The starting design is an 82-residue minibinder modelled against a fimbrial protein from Enterobacterales.

Target sequence: MAQYNSYYLVFISAMLLSSGNVQAITGIPVGSAHTTNFIATITDGSCTLDYSSKELVFMPRIAADFSPGKTVEIQPIVANVSCTYAATPQVMITGTTPYASNTRIFLDNDVGNNGVGFMIQPATSAAARDTPPPLSDFYARGLTGKAIENGKTMALLPLNASNNFTERQVLWVGLVGMTDSSNIIPGVFQARLTITGIIP

Starting binder: MEKLDIIIVGPPFLFIKNKKDLEIATKILELIHEENKDLSLAEIYEKTKDASADDDYVDIIFKDGSTVRAEKDDPGKLYYNN

Co-folded model of the target and the binder:
């Protein structure tokens, strides 16, 4: 069987041409889907924030992987923060939290509540920054106050003389089950998060 | 105060019964990404509708109706069908 028929070559070629447009678009506003966004923040000319990526992509799963409160995968968002002065940075995350009375589980709601979602926990120590939380523990500890609530701030690791006012901050993002596997609705899903860094 | 929009892309939940077939479906998507490096894996996921498997094949089904197939015995070789 031929691997590359002419219809797929046209499809692939059209996508390659589209990808060229993505790469050729310089100066496009921050937050477009194809930008690499390192936002250098100068709050008063003395601090910078530098994020490692604008996308996290989780592995394909089947509904049987999930059950209520089960975390199946954890990935980091890394932000490097540097200032000329001592400060404790804060983070606020806003997005869609469609599960009633649960503002810690993010999921875009354009395809309905499919029975999964994303929980975000900042690392609050150097050890917690370097090693992801255990899968078995992530969700339950998030509910005790370690997970970010939609629209509420949480403190990150402090900047001071001992770290030369520079610190790698990590937000651990876990993919969690919210319902029995039999009630999970297959399909592609996402969460668009707005992450606001605040340096007093 | 600075804001950054981050997209967290969940994988396609595939109508596939077992983990071995899921691994092949994942490989198909990764091979497509290798052949289309101007696209992110997230963009390829966004174009994906579903996957299916039988005794011999795993298919990825895209939203435009096109498919990409691998044989379970040789999953590194992709067949593009319209």
């Amino acid at each position: 069987m031929a691997q590359y028929n002419s219809y797929y070559l046209v499809f692939i070629s059209a996508m390659l041409l589209s990808s060229g447009n993505v790469q050729a678009i310089t100066g496009i506003p921050v937050g477009s889907a194809h930008t690499t966004n390192f936002i250098a923040t100068i709050t008063d000319g003395s601090c910078t924030l530098d994020y490692s990526s604008k996308e996290l992509v989780f592995m394909p799963r089947i509904a049987a992987d999930f059950s209520p409160g089960k975390t199946v995968e954890i990935q980091p968002i890394v932000a490097n923060v540097s200032c000329t002065y001592a400060a404790t940075p804060q983070v606020m995350i806003t997005g869609t939290t469609p599960y009633a009375s649960n503002t810690r589980i993010f999921l875009d709601n354009d395809v309905g509540n499919n029975g999964v979602g994303f929980m975000i926990q900042p690392a609050t120590s150097a050890a917690a920054r370097d090693t992801p939380p255990p899968l078995s523990d992530f969700y339950a500890r998030g509910l005790t106050g370690k997970a970010i609530e939609n629209g509420k701030t949480m403190a990150l690791l402090p900047l001071n003389a001992s770290n030369n006012f520079t610190e790698r901050q990590v937000l651990w993002v876990g993919l969690v089950g919210m319902t029995d596997s039999s009630n999970i609705i297959p399909g592609v899903f996402q969460a668009r998060l707005t992450i606001t860094g605040i340096i007093p | 105060m600075e804001k950054l929009d981050i997209i967290i892309v969940g994988p396609p939940f595939l109508f596939i019964k077992n983990k071995k077939d899921l691994e092949i479906a994942t490989k198909i998507l990764e091979l497509i990404h290798e052949e289309n490096k101007d696209l992110s894996l997230a963009e390829i996921y966004e174009k994906t509708k579903d996957a299916s498997a039988d005794d011999d094949y795993v298919d990825i089904i895209f939203k435009d109706g096109s498919t990409v197939r691998a044989e379970k015995d040789d999953p590194g070789k992709l067949y593009y069908n319209n």

All structures and binding outcomes here are computational predictions, and none has been measured.

The binder's first strand lies between two stretches of the target, making backbone hydrogen bonds to K54, L56 and F58 on one side and to F189 through G197 on the other. Binder L4, I6 and I8 face a largely hydrophobic groove, and just beyond the strand, binder F13 occupies a pocket that includes target F66, V116, I184 and F189. From the binder's helices, L22, T26, L41 and Y45 cover the target surface between V57 and I62.

## L4D, Y45M and T67L

The predicted interaction between the target and this mutant is essentially unaffected, so the starting design stays. Binder L4 originally contacts target I39 and Y51, Y45 rests on target V57 and P60, and T67 has no consistent partner. Aspartate looks ill suited to the groove, but the mutant cannot be placed reliably, and contacts do not explain the tie.

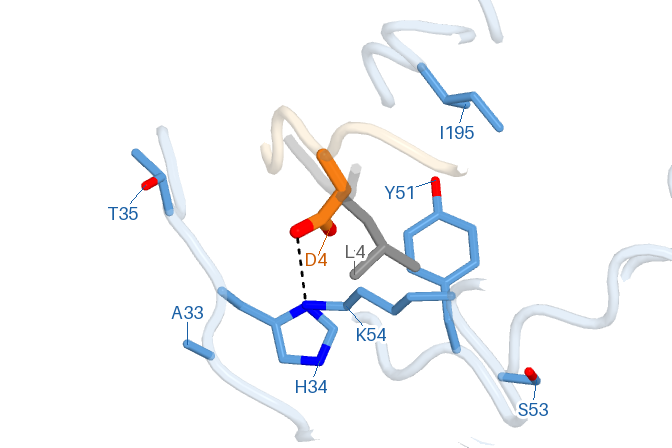
L4D near target Y51, K54 and I195, with the old side chain gray, the new one orange and target residues blue. Each close-up shows one of several predicted models, with close polar atoms joined by dashes; the text counts only contacts that most of the models share.

## D5V, V9A and G10A

Set against the best design so far, this mutant's computed affinity comes out about even, and it is not kept. In the first strand, V5 trades a hydrogen bond to target T194 for packing on R192, while A9 preserves the backbone pairing. Binder A10 adds packing on target F58 and F189, but the pose shifts and binder P11 loses those same partners, so gain and loss may cancel.

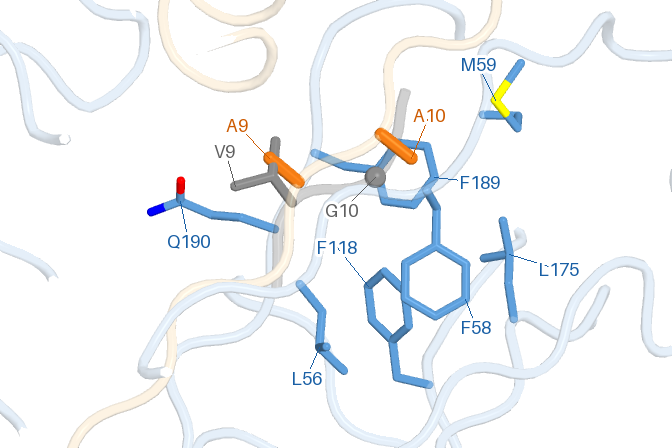
V9A and G10A beside target L56, F58 and F189.

## F15I and K17Y

This mutant registers no real change in predicted binding from the best design so far and is set aside. In the loop after the first strand, binder F15 lies against target P186, and K17 only grazes target I62. With no dependable model of the new complex, the roles of the replacements are unknown.

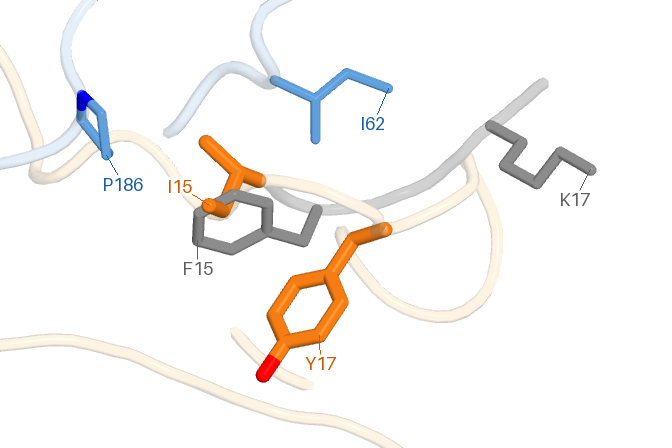
F15I and K17Y with target I62 and P186.

## K3L, F15Y and F62L

Following these replacements, the binder is expected to bind about as strongly as before, and none is retained. Binder K3 lies across target T194 and T196, whereas L3, in a shifted pose, only brushes target I42, I195 and T196. Binder Y15 keeps a ring against target P186, and binder position 62 makes no steady contact either way. The packing of K3 thus seems dispensable in this setting.

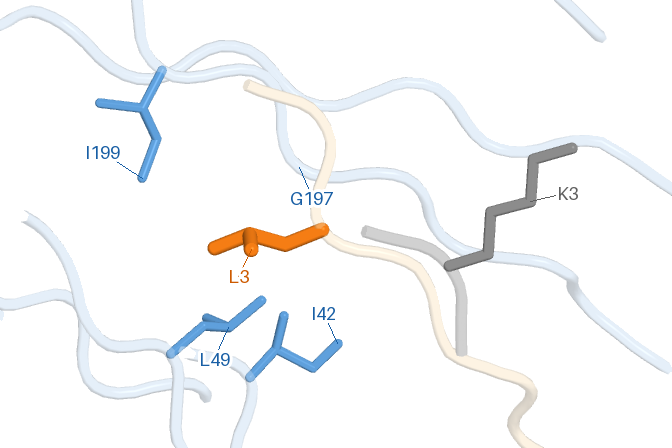
K3L near target I42, L49 and G197, with the old binder laid onto the new pose.

## F13V, L41V and Y45G

The modelled interaction with the target suffers, and the mutant is dropped. Every replacement shrinks an interface side chain: F13 in the pocket by target F66 and F189, L41 on target V57, and Y45 on target V57 and P60. Lost hydrophobic packing is a plausible cause, and glycine may also loosen the second helix, but there is no trustworthy pose to check either idea.

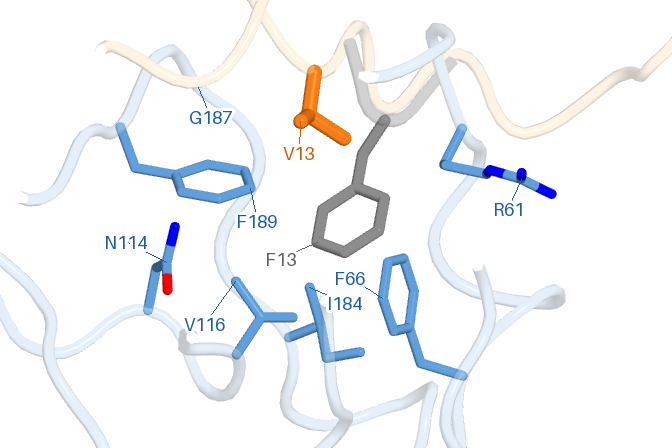
F13V among target F66, V116, I184 and F189.

## G10I and K19D

In predicted affinity, this mutant comes out behind the best design so far. Binder G10 pairs with the backbone of target F189, and K19, in the first helix, forms a salt bridge with target D65 while sitting close to the like-charged R61. Isoleucine may crowd a site that accepted alanine, and aspartate cannot keep that bridge. Both readings are tentative because the mutant's placement is uncertain.

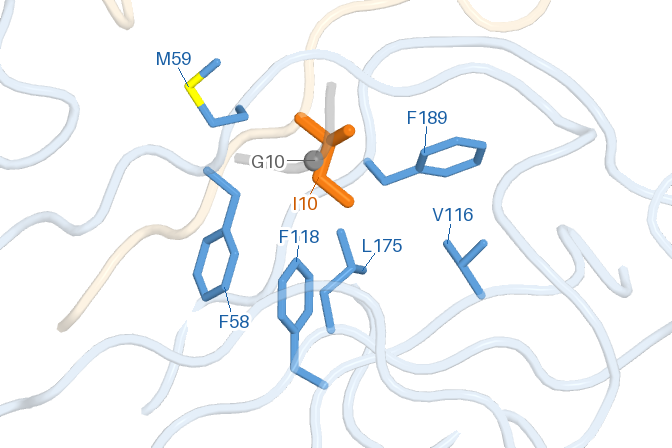
G10I near target F58, F118 and F189.

## I16M and L22V

Predicted binding shows no appreciable change, and the starting design remains the best design so far. Binder I16 skims target I62 from a loop, while L22 sits on target P60, R61 and I62 from the first helix. Both replacements stay hydrophobic, which may account for the tolerance, though their contacts cannot be assigned.

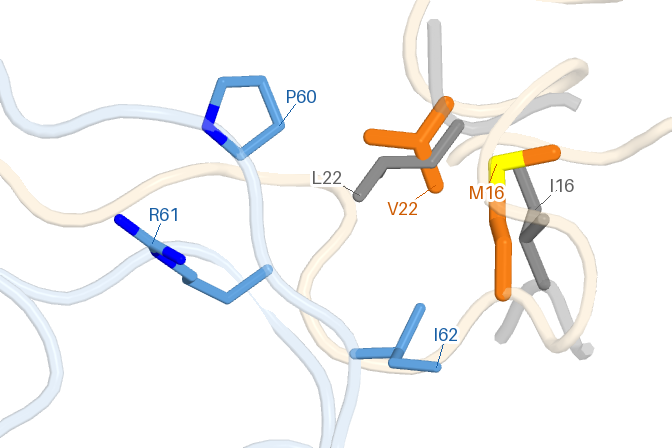
L22V and I16M beside target P60, R61 and I62.

## P11I, N36D and K37G

Following these replacements, the binder is predicted to bind far more strongly, and all three carry forward as the best design so far. Binder P11, at the end of the first strand, contacts target F58, M59, P60 and F189. I11 keeps the P60 contact and adds a backbone hydrogen bond with target R61. Proline lacks an amide hydrogen and restricts the backbone, so removing it plausibly extends the strand pairing. Loop positions 36 and 37 have no steady target contact before or after, making P11I the likeliest contributor, though it is not tested alone.

The pose also shifts. Binder I6, I7 and V9 gain packing on target L193, E55 and V57 respectively, while binder F13 leaves target P186 and binder K19 parts from target R61 and D65.

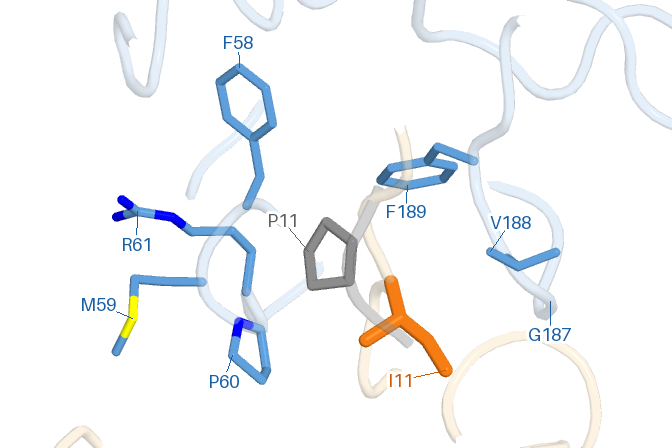
P11I with target F58, P60, R61 and F189.

## D5E and E46L

The computed interaction between the target and this mutant suffers, so the pair is not adopted. Binder E5 loses the hydrogen bond that D5 makes to target T194 and keeps only glancing contacts. In the second helix, L46 gives up a salt bridge with target R192 and packs on V188 instead. The lost polar contacts may outweigh the new packing, but their shares cannot be separated.

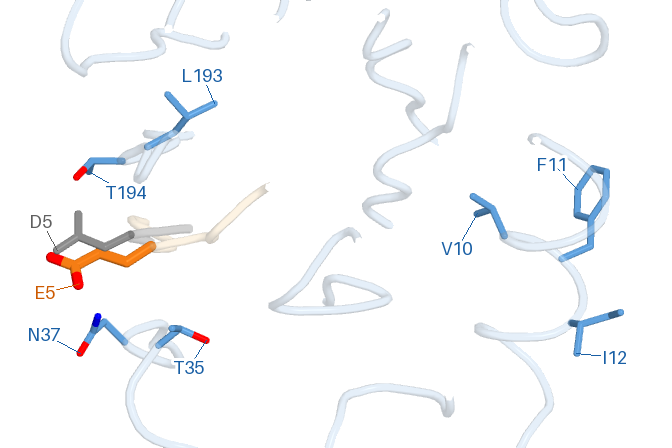
D5E near target L193 and T194.

## I8H and P12E

This mutant's expected affinity comes out far behind that of the best design so far. Binder H8 stays among target L56, F118, V173 and L193, but exchanges F58 for I77. Binder E12 reaches more of the target than P12 and hydrogen bonds to the backbones of target A63 and G187. Burying polar groups in hydrophobic surroundings probably costs more than those bonds return. As the pose moves, binder I6, I7 and V9 also lose their recently gained packing.

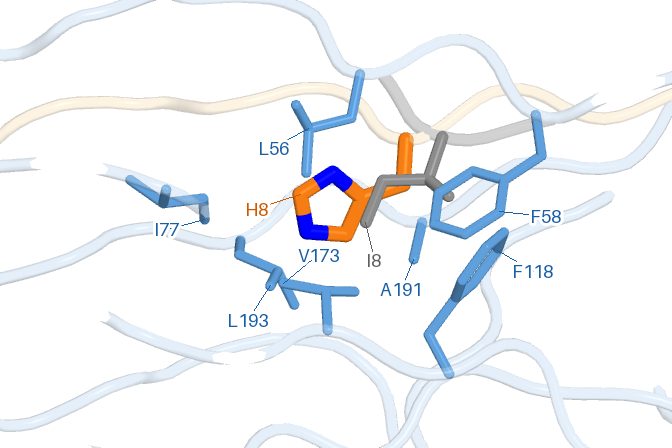
I8H among target L56, F58, F118, V173 and L193.

## I8V and I11L

This mutant marks a large predicted regression from the best design so far. The shorter V8 no longer reaches target V173. Binder L11 keeps the backbone bond to target R61, but its side chain moves from target P60 to G187 and V188. Binder I6 and I7 lose target L193 and E55, although binder D5 gains a salt bridge with target R192. Both replacements are conservative, suggesting that shape matters here as well as hydrophobicity.

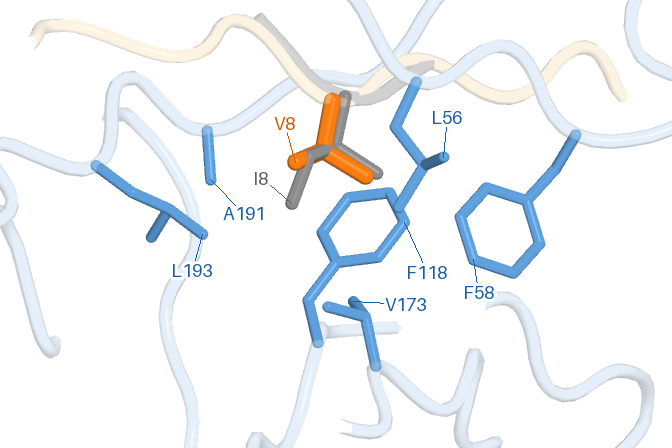
I8V with target F58, F118, V173 and L193.

## E2W, L4F and L22E

With these replacements, the binder is modelled as binding far more weakly. Beforehand, binder E2 contacts target L49, L4 contacts target Y51 and K54, and L22 covers target P60 to I62. Large rings may crowd the start of the strand, and glutamate may cover proline and isoleucine poorly. No reliable pose emerges to distinguish these causes.

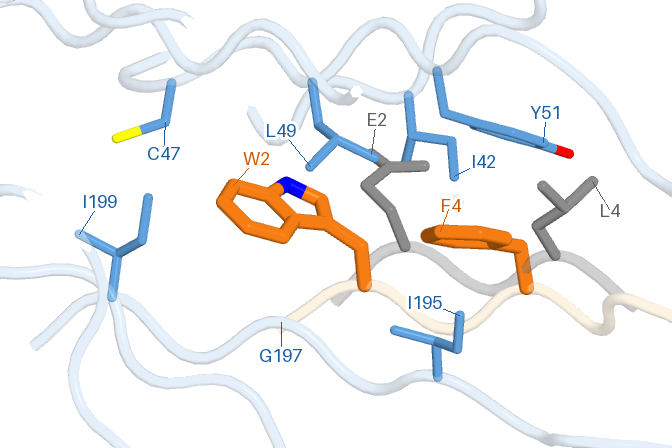
E2W and L4F near target L49, Y51 and I195.

## I11M and A42S

The predicted interaction suffers badly in this mutant. Like leucine, M11 retains the backbone bond to target R61 but leaves P60 for V188, and the packing of binder I6 on target L193 and I7 on target E55 again disappears. In the second helix, S42 adds a hydrogen bond to target E55. The parallel with I11L suggests that isoleucine's branching near the backbone helps seat the strand, though neither replacement is isolated.

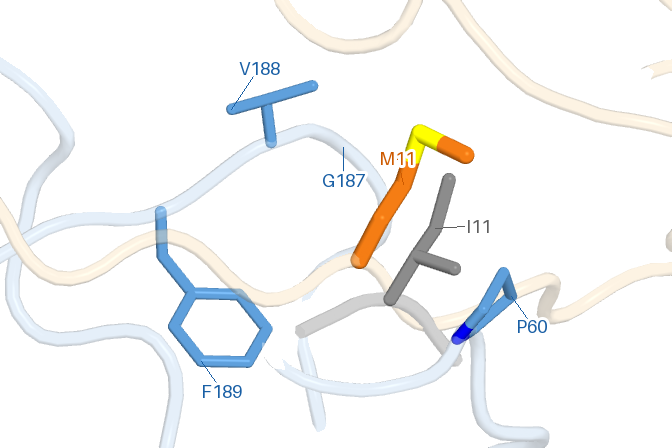
I11M beside target P60, G187 and V188.

## M1Q and D5L

Against the best design so far, this mutant comes out far behind in computed affinity. At the binder's N terminus, Q1 contacts target T196 as M1 does. Binder L5 swaps the hydrogen bond to target T194 for packing on R192, and binder I6 and I7 lose target L193 and E55. D5V made the same swap in a mutant with no evident penalty, so the disturbed strand packing may matter more than the missing bond.

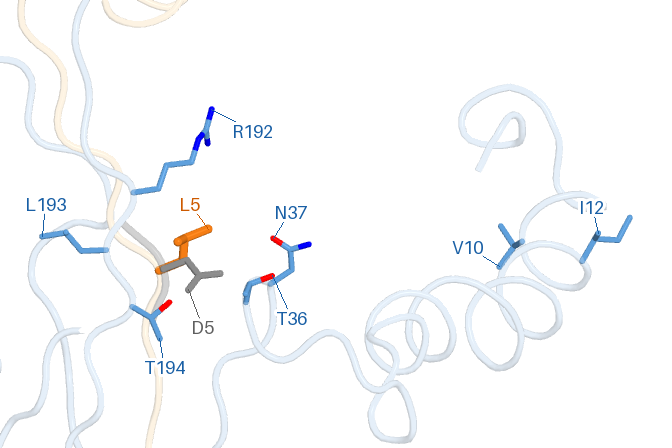
D5L near target R192, L193 and T194.

## D5E and P12I

This mutant is a large predicted improvement on the best design so far, and both replacements are kept. Binder P12 touches target I184 and F189. I12 retains these, extends to target R61, I62, F66, V116 and P186, and adds a backbone hydrogen bond with target G187, filling the pocket that binder F13 held at the start. Binder E5 again makes only marginal contact, and V9 loses packing on target V57 and V188. Since D5E also appears in a losing mutant, P12I is the more probable source of the gain, although it is never tried alone.

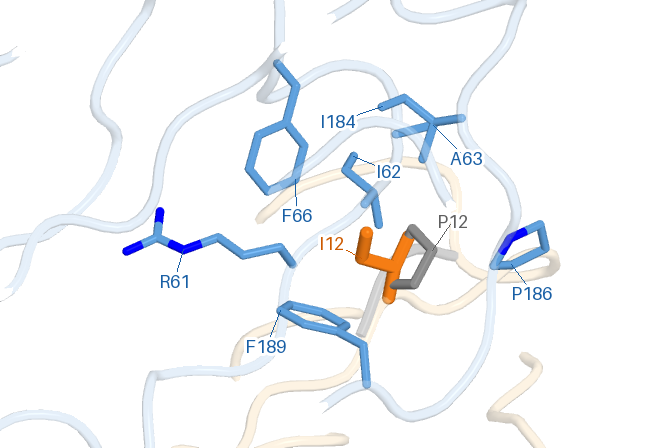
P12I among target R61, I62, F66, I184 and F189.

## What the predictions favor

The best design overall carries D5E, P11I, P12I, N36D and K37G. It has a confidently modelled interface and is predicted to bind far better than the starting design.

Final binder: MEKLEIIIVGIIFLFIKNKKDLEIATKILELIHEEDGDLSLAEIYEKTKDASADDDYVDIIFKDGSTVRAEKDDPGKLYYNN

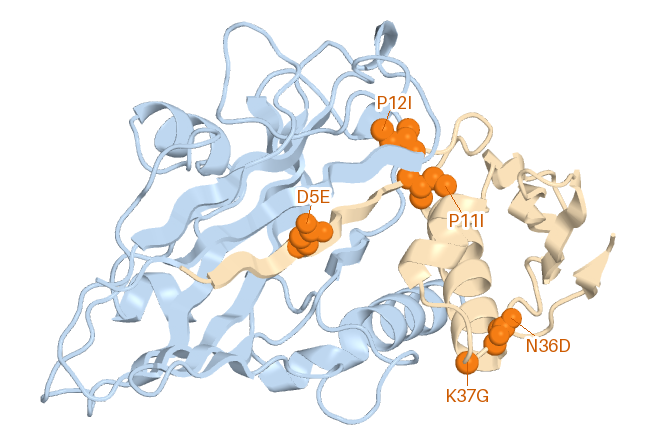
The whole final complex, with the target pale blue, the binder pale orange and side chains that differ from the start as orange spheres.

The predictions favor a binder strand paired with the target along both edges, with L4, I6 and I8 filling the groove. They favor isoleucine over proline at binder positions 11 and 12, where backbone bonds reach target R61 and G187, I11 rests on target P60, and I12 enters the pocket around target F66 and F189. Hydrophobic cover from binder L22, L41 and Y45 completes the interface, while binder positions 3 and 15 appear more forgiving, at least in the starting design.

Because replacements always come in groups, the cautions are inferences. The predictions disfavor a polar or shorter residue at binder position 8, a bulky one at 10, leucine or methionine at 11, a negative charge at 12 or 22, and large rings at 2 and 4. They also count against changes that pull binder I6 and I7 off target L193 and E55, even when a new hydrogen bond or salt bridge appears elsewhere.